Student: The target is UDP-glucose 4-epimerase from Herbaspirillum, possibly just one domain of it: MQAPVHHQEQYKGFHISLRCSGAQGLWEVSDVHIAHGSAMAPALFPRRQLPGRFESAGLAIERGMGWARAVIDNLDPALDGERTAS

The starting binder is an antibody Fv, numbered sequentially along each chain: VH: QVQLVQSGAEVKKPGASVKVSCKASGYTFTSYFMNWVRQAPGQGLEWMGDIYPPLGDAQYDKKFQGRVTMTRDTSISTAYMELSRLRSDDTAVYYCARFSQGLVSSPGKDVWGQGTTVTVSS VL: DIQMTQSPSFLSASVGDRVTITCRASQGIYSELAWYQQKPEKAPKRLIYAASSLASGVPSRFSGSGSGTEFTLTISSLQPEDFATYYCQQGYSTPLTFGQGTKLEIK

The two are predicted to dock like this:
Amino acid sequence: MQAPVHHQEQYKGFHISLRCSGAQGLWEVSDVHIAHGSAMAPALFPRRQLPGRFESAGLAIERGMGWARAVIDNLDPALDGERTAS
Amino acid sequence: QVQLVQSGAEVKKPGASVKVSCKASGYTFTSYFMNWVRQAPGQGLEWMGDIYPPLGDAQYDKKFQGRVTMTRDTSISTAYMELSRLRSDDTAVYYCARFSQGLVSSPGKDVWGQGTTVTVSS
Amino acid sequence: DIQMTQSPSFLSASVGDRVTITCRASQGIYSELAWYQQKPEKAPKRLIYAASSLASGVPSRFSGSGSGTEFTLTISSLQPEDFATYYCQQGYSTPLTFGQGTKLEIK
């Protein structure tokens, strides 16, 4: 029922995009997108909804960002061609 | 080498549950989503869900919501899929799979387990 | 949920033939499409990722094209080892749905 809230942030060279959807005063992270460098780069993972309902869009954003940062922090260094290129 | 080794074949009666294990080796288990895909005899591939091992968050196709639980034990690099209230149309080969992922060059190799045959017979 | 529809469901062809298999998505998925080959009693093997990129170790006679909602897999000169079932899979958003498959048989 409520308009979605979007949040974008850079973290360790990755662009994180969240869409949070609200209904009946409860909010969820309805889409998570992570790409290297910019929002225009290919997604690293399939887009997904995250579990959990929250009392505000701000809380949903906080939890979505925590999840996204954890994913980025756990990427396999052996596949990290961009870590220090040189 | 990167390898996924699954538990052995199971024969179950309707109403029972089955838990299939998938042990990973040769790569960092906590860096990749683990997927579960099944295939009924003579039928196509069906994605069931995935789990993200560091956090244990799982996501399921709505077809399996309420009957499937995906878990993992990171200390032994093993993922699990449990399907409950089995019925005869759950007879299938169940695969675990690590699809490629990575940074900017994401061409990494997909890796599949050998499959676990689950037969549900009345 | 994004539905994937393959055509044809069956294809009969001879060694040396050029074959084309198509896959349609129920909504736009950009180029987030993979193609798999599966032989009897074996796990699938990825042939193409990102709609058109050849997976490591896959022969160059395989190629993929398309974007948005329409995708094709082409085998330029069919070899005996290519008789198998082929699946597309969208990787844009979960659930990661597969097409129903195309069985390629020797004529």

What is the site like?

Tutor: Every structure and binding outcome here comes from a model's predictions, not from measurement. The antibody covers a target loop running from Phe45 through Pro46 and Arg47 to Arg48, and a mostly helical stretch bearing Trp67, Ala70, Val71, Asn74 and Asp76. The heavy chain spans both, while the light chain lies against the loop.

Student: Heavy-chain Tyr52 rests on the target's Val71 and hydrogen-bonds to its backbone. What does Y52W do?

Tutor: It is predicted to be deleterious. Tryptophan touches target Val71 and Asn74, but the hydrogen bond is gone, suggesting that a larger ring cannot stand in for a well-placed hydroxyl. The starting design remains the incumbent, our best so far and the basis of the next mutant.

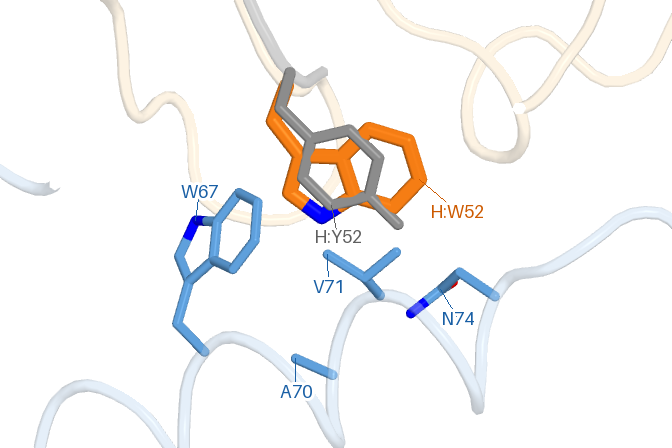
Heavy-chain Y52W, with the old side chain gray, the new one orange, and target Trp67, Ala70, Val71 and Asn74 blue. Throughout, dashed lines are the polar contacts of just the one model drawn; the text counts only contacts that most of the models share.

Student: Heavy-chain Phe33 sits against target Phe45, Arg48 and Trp67. How does F33E fare?

Tutor: The prediction is strongly deleterious. No reliable pose emerges, so the new contacts are unknown. A small charged group is probably a poor substitute for a ring nestled among two aromatics and an arginine.

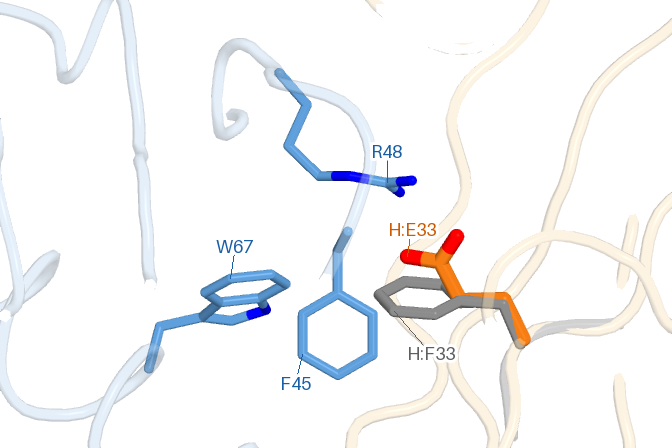
Heavy-chain F33E laid onto the incumbent's pose, beside target Phe45, Arg48 and Trp67.

Student: What about heavy-chain G102S, in CDR-H3? The glycine only grazes target Leu44.

Tutor: This mutant is predicted to be beneficial and becomes the incumbent. Serine still only brushes that leucine, but heavy-chain Val104 now meets target Pro42. Serine allows fewer backbone shapes than glycine, so it may steady the loop.

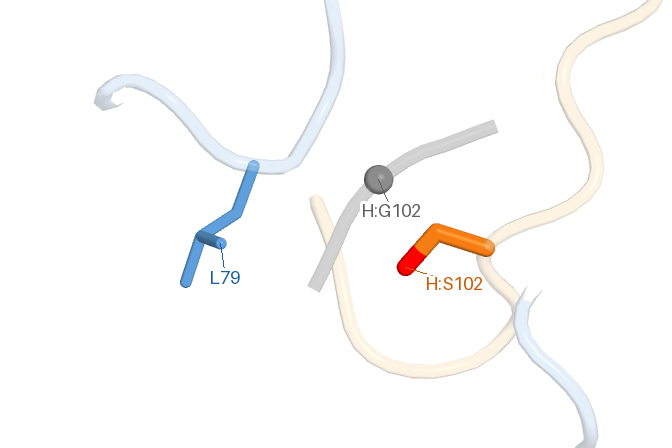
Heavy-chain G102S near target Leu79, with the previous binder laid onto the new pose.

Student: Light-chain Leu96 lies against target Pro46. What happens with L96Y?

Tutor: It is predicted to be strongly deleterious. Tyrosine still reaches the proline, but target Arg47 loses its contact with light-chain Ser93 and its backbone hydrogen bond with light-chain Thr94. The bulkier ring may push CDR-L3 out of register. Heavy-chain Gln59 picks up a bond to the backbone of target Gln49, apparently too little to compensate.

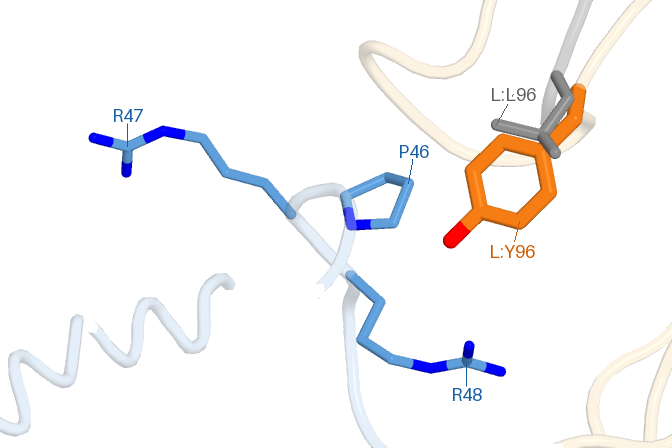
Light-chain L96Y with target Pro46, Arg47 and Arg48.

Student: Heavy-chain Gly26, in CDR-H1, just brushes target Arg83. And G26A?

Tutor: That is predicted to be neutral, and neutral replacements are not carried forward. Alanine makes no lasting target contact, which fits a peripheral position.

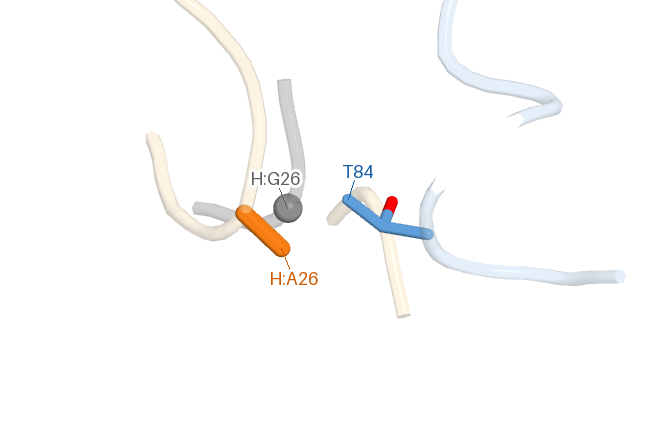
Heavy-chain G26A near target Thr84.

Student: Light-chain Tyr92 leans on target Arg47, and their backbones share a hydrogen bond. What does Y92Q change?

Tutor: The predicted effect is neutral. Glutamine gives up the packing but keeps the backbone bond, so the ring seems dispensable.

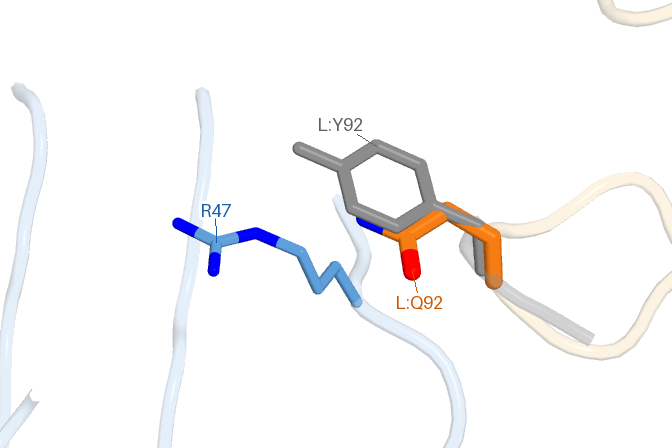
Light-chain Y92Q beside target Arg47.

Student: Heavy-chain Ser106 touches target Asp80 and hydrogen-bonds to it. How about S106M?

Tutor: It comes out neutral in the prediction. Methionine lacks the hydroxyl and finds no steady partner, implying that the serine's bond contributes little, perhaps because water can take its place.

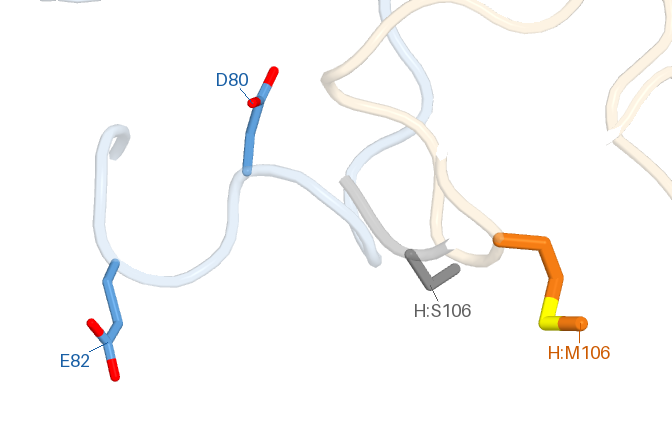
Heavy-chain S106M with target Asp80 and Glu82.

Student: Back at light-chain Tyr92, with its packing and backbone bond to target Arg47, what does Y92R do?

Tutor: This too is predicted to be neutral. Arginine keeps both interactions, though it brings two positive charges close together. The tolerance probably reflects a bond made by the main chain, which varied side chains can support.

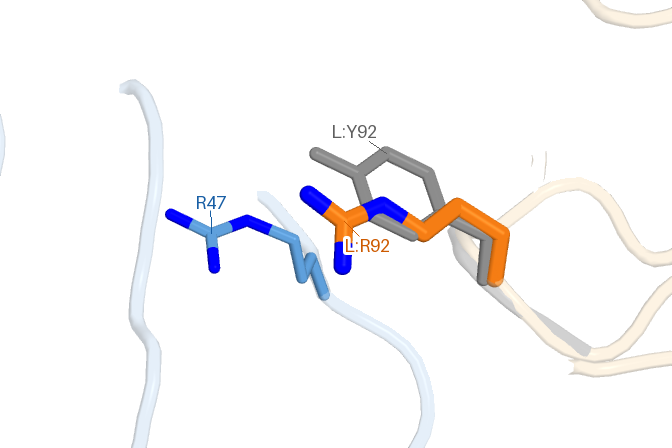
Light-chain Y92R beside target Arg47.

Student: Take heavy-chain D57I together with light-chain S93G. The aspartate hydrogen-bonds to target Trp67, and the serine rests on target Arg47.

Tutor: The pair is predicted to be neutral. Isoleucine exchanges the hydrogen bond for nonpolar contact with target Pro51, while glycine only skims target Pro46 and Arg47. Heavy-chain Gln59 and Ser105 gain bonds to the target backbone at Gln49 and Ala43, respectively. Gains may offset losses, but the two replacements cannot be judged separately.

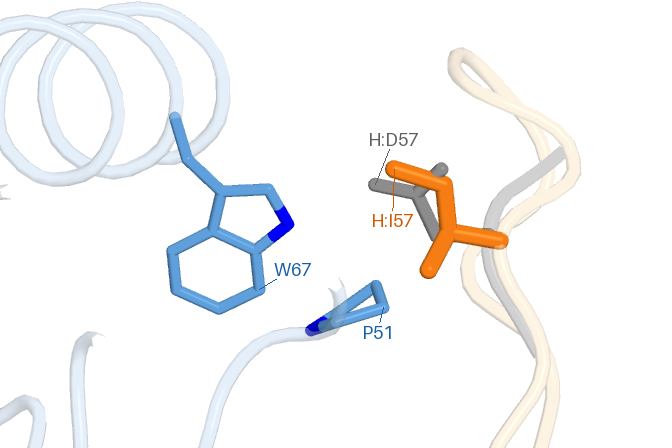
Heavy-chain D57I with target Pro51 and Trp67.

Student: Heavy-chain Pro54, in CDR-H2, contacts target Asn74. What is expected of P54K?

Tutor: It is predicted to be beneficial, so it joins heavy-chain G102S in the incumbent. Lysine keeps the contact, and target Asn74 gains hydrogen bonds with heavy-chain Tyr52 and the backbone of heavy-chain Thr30, although heavy-chain Val104 leaves target Pro42. No salt bridge appears, so the benefit may come from releasing proline's constraint and letting the neighbors settle around the asparagine.

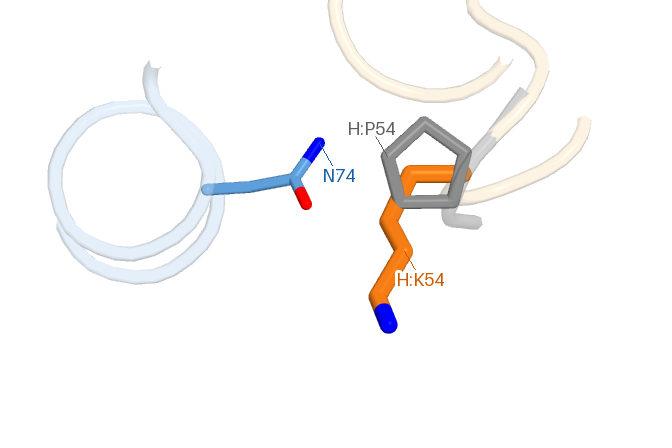
Heavy-chain P54K beside target Asn74.

Student: Heavy-chain Ser105 hardly reaches target Leu79. What comes of S105L?

Tutor: A neutral result is predicted. The two leucines pack together, and heavy-chain Val104 returns to target Pro42. These added contacts do not explain why nothing improves.

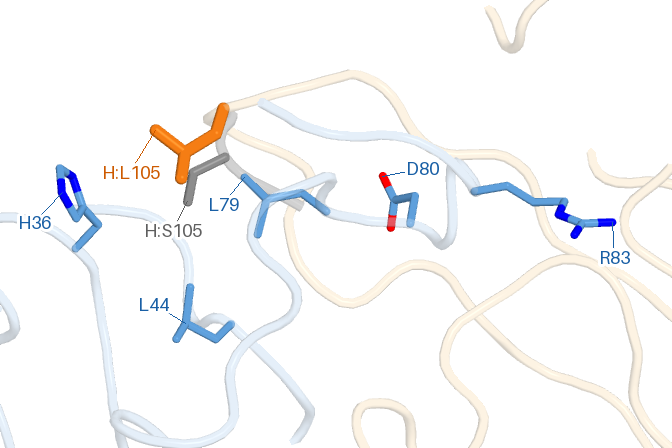
Heavy-chain S105L among target His36, Leu44, Leu79, Asp80 and Arg83.

Student: Heavy-chain Phe99 has no stable contact with the target. What about F99L?

Tutor: The mutant is predicted to be neutral. Leucine makes none either, and presumably fills the hydrophobic position adequately. Light-chain Glu32 loses a hydrogen bond to the backbone of target Ala43, at no evident cost.

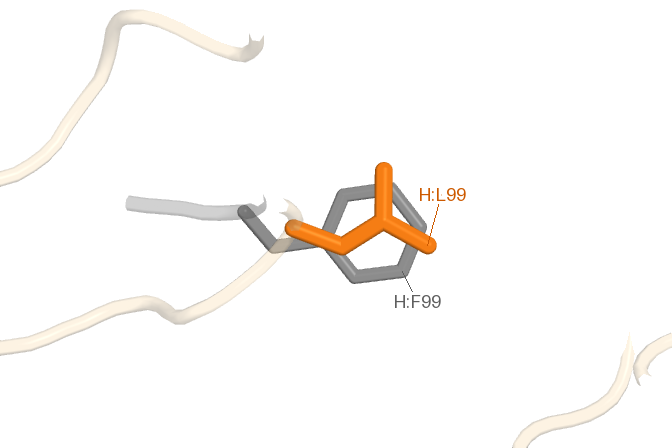
Heavy-chain F99L, with no target residue near enough to draw.

Student: Heavy-chain Asp50 forms a salt bridge with target Arg48. How does D50K compare?

Tutor: It is predicted to be strongly deleterious, and the antibody can no longer be placed with confidence. The likely cause is charge reversal, which removes the arginine's partner and puts another positive charge beside it.

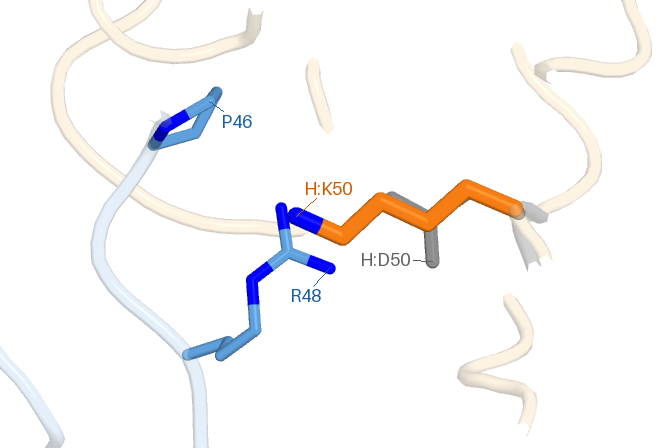
Heavy-chain D50K laid onto the incumbent's pose, near target Pro46 and Arg48.

Student: Heavy-chain Pro107, in CDR-H3, makes no persistent target contact. What does P107G do?

Tutor: Predicted binding is essentially unchanged. Glycine does not engage the target either, and the loop appears not to need proline's rigidity here.

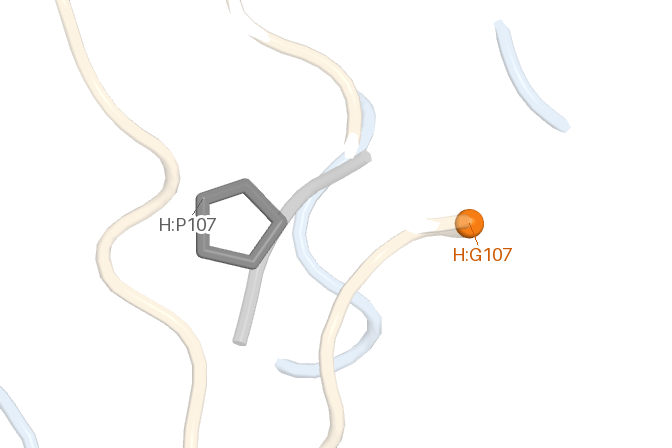
Heavy-chain P107G, with the incumbent laid onto the new pose and no target residue close enough to show.

Student: And heavy-chain P107Y, replacing the same unengaged proline?

Tutor: Again the prediction is neutral, and tyrosine finds no steady partner. Heavy-chain Tyr27 gains contact with target Gly81, while heavy-chain Tyr32 leaves target Leu79 and light-chain Glu32 loses its bond to target Ala43. Side-chain size seems to matter little at this position.

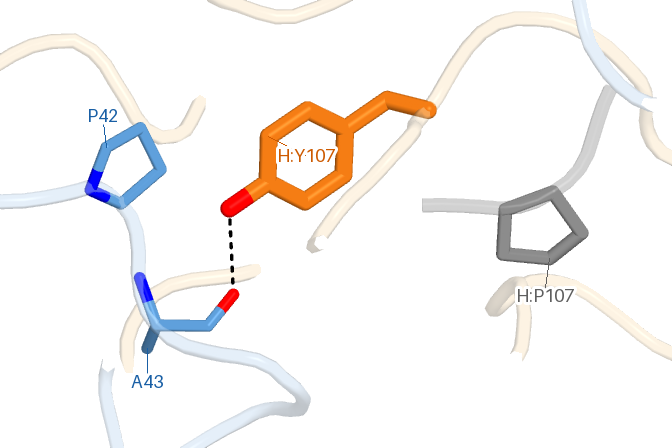
Heavy-chain P107Y near target Pro42 and Ala43, with the incumbent laid onto the new pose.

Student: Consider heavy-chain K109L with light-chain Y92F. The lysine has no steady target contact, while the tyrosine lies against target Arg47 and hydrogen-bonds to it through its own backbone.

Tutor: Together they are predicted to be beneficial, and both enter the incumbent. Leucine stays off the target and phenylalanine keeps the tyrosine's contacts, but the pose shifts. Heavy-chain Phe99 now meets target Pro46, and target Glu82 gains hydrogen bonds from heavy-chain Ser102 and the backbone of heavy-chain Leu103. Heavy-chain Tyr32 parts from target Leu79, and light-chain Glu32 from target Ala43. The gain may come from reseating CDR-H3, though neither replacement can be credited alone.

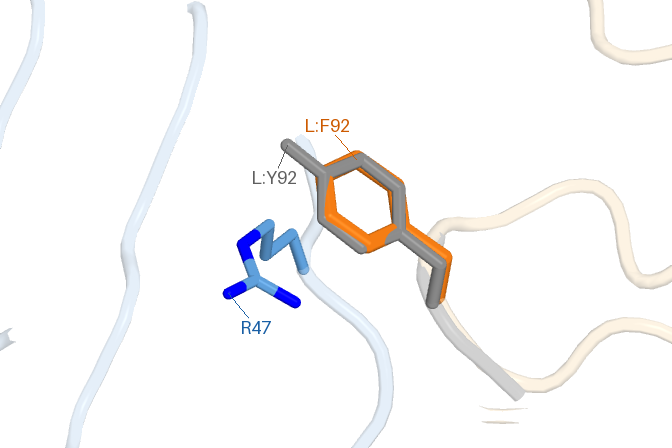
Light-chain Y92F beside target Arg47.

Student: What about heavy-chain F33E combined with heavy-chain V104Y? The phenylalanine contacts target Phe45, Arg48 and Trp67, and the valine grazes target Pro42 and Glu82.

Tutor: That mutant is predicted to be strongly deleterious. Glutamate forms a salt bridge with target Arg48 but loses the ring's packing, and tyrosine merely skims target His36, Pro42 and Arg83. Packing also disappears between heavy-chain Leu103 and target Glu82, and between light-chain Thr94 and target Arg48. Given its earlier result alone, F33E is the likelier cause, and the salt bridge does not appear to repay the loss.

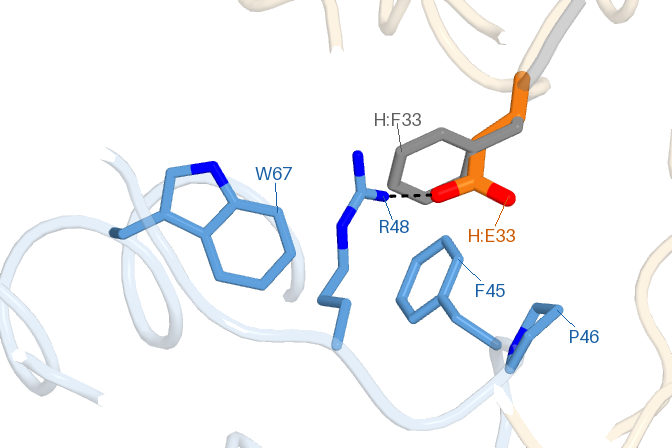
Heavy-chain F33E with target Phe45, Pro46, Arg48 and Trp67.

Student: How does heavy-chain F33L fare, replacing that same ring against target Phe45, Arg48 and Trp67?

Tutor: It is predicted to be deleterious. Of those partners, leucine keeps only Phe45. Heavy-chain Leu55 loses target Ala70 and light-chain Thr94 loses target Arg48, although heavy-chain Asp57 gains a salt bridge to that arginine. Hydrophobicity alone seems insufficient, and spanning this patch probably takes a broad, flat ring.

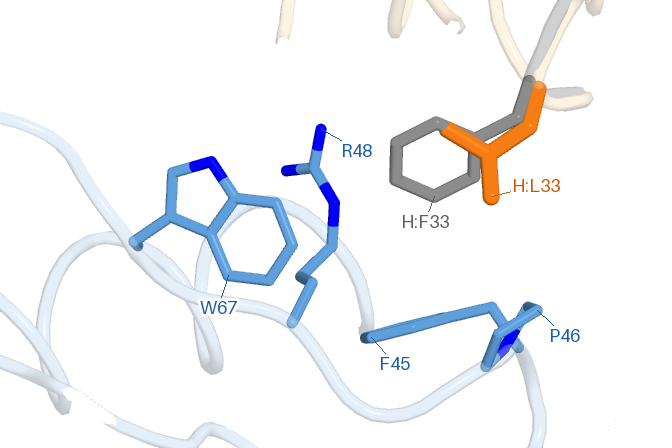
Heavy-chain F33L with target Phe45, Pro46, Arg48 and Trp67.

Student: Which design is best overall?

Tutor: The one carrying heavy-chain P54K, G102S and K109L with light-chain Y92F. Its predicted binding is far better than the starting design's, and its interface is modelled with confidence. Its sequence is: VH: QVQLVQSGAEVKKPGASVKVSCKASGYTFTSYFMNWVRQAPGQGLEWMGDIYPKLGDAQYDKKFQGRVTMTRDTSISTAYMELSRLRSDDTAVYYCARFSQSLVSSPGLDVWGQGTTVTVSS VL: DIQMTQSPSFLSASVGDRVTITCRASQGIYSELAWYQQKPEKAPKRLIYAASSLASGVPSRFSGSGSGTEFTLTISSLQPEDFATYYCQQGFSTPLTFGQGTKLEIK

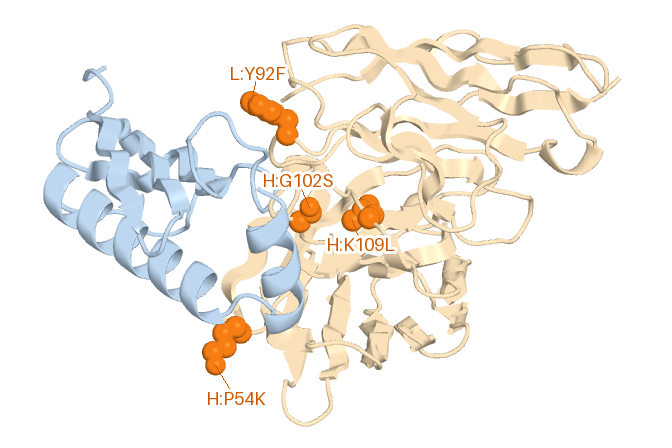
The whole final complex, with the target pale blue, the binder pale orange, and side chains that differ from the start as orange spheres.

Student: So what does this target want from a binder?

Tutor: The predictions favor an aromatic ring at heavy-chain position 33, against target Phe45, Arg48 and Trp67, and an acidic side chain at heavy-chain position 50 to pair with that arginine. Along the helix, they prefer heavy-chain Tyr52 to tryptophan and heavy-chain Lys54 to proline, with hydrogen bonds gathered around target Asn74.

Light-chain positions 92 and 94 hold target Arg47 through their backbones. Position 92 accepts varied side chains, whereas light-chain position 96 favors leucine over the bulkier tyrosine against target Pro46. In CDR-H3, the favored arrangement has heavy-chain Ser102 and the Leu103 backbone bonding to target Glu82, with that leucine lying against target Phe14, His36 and Arg83. Those bonds appear when heavy-chain Leu109 and light-chain Phe92 arrive together.

The replacements at heavy-chain positions 26, 99 and 105 to 107 make little predicted difference. What the predictions argue against is giving up the ring at heavy-chain position 33, placing a positive charge at heavy-chain position 50, or crowding the light chain where it meets the target's loop.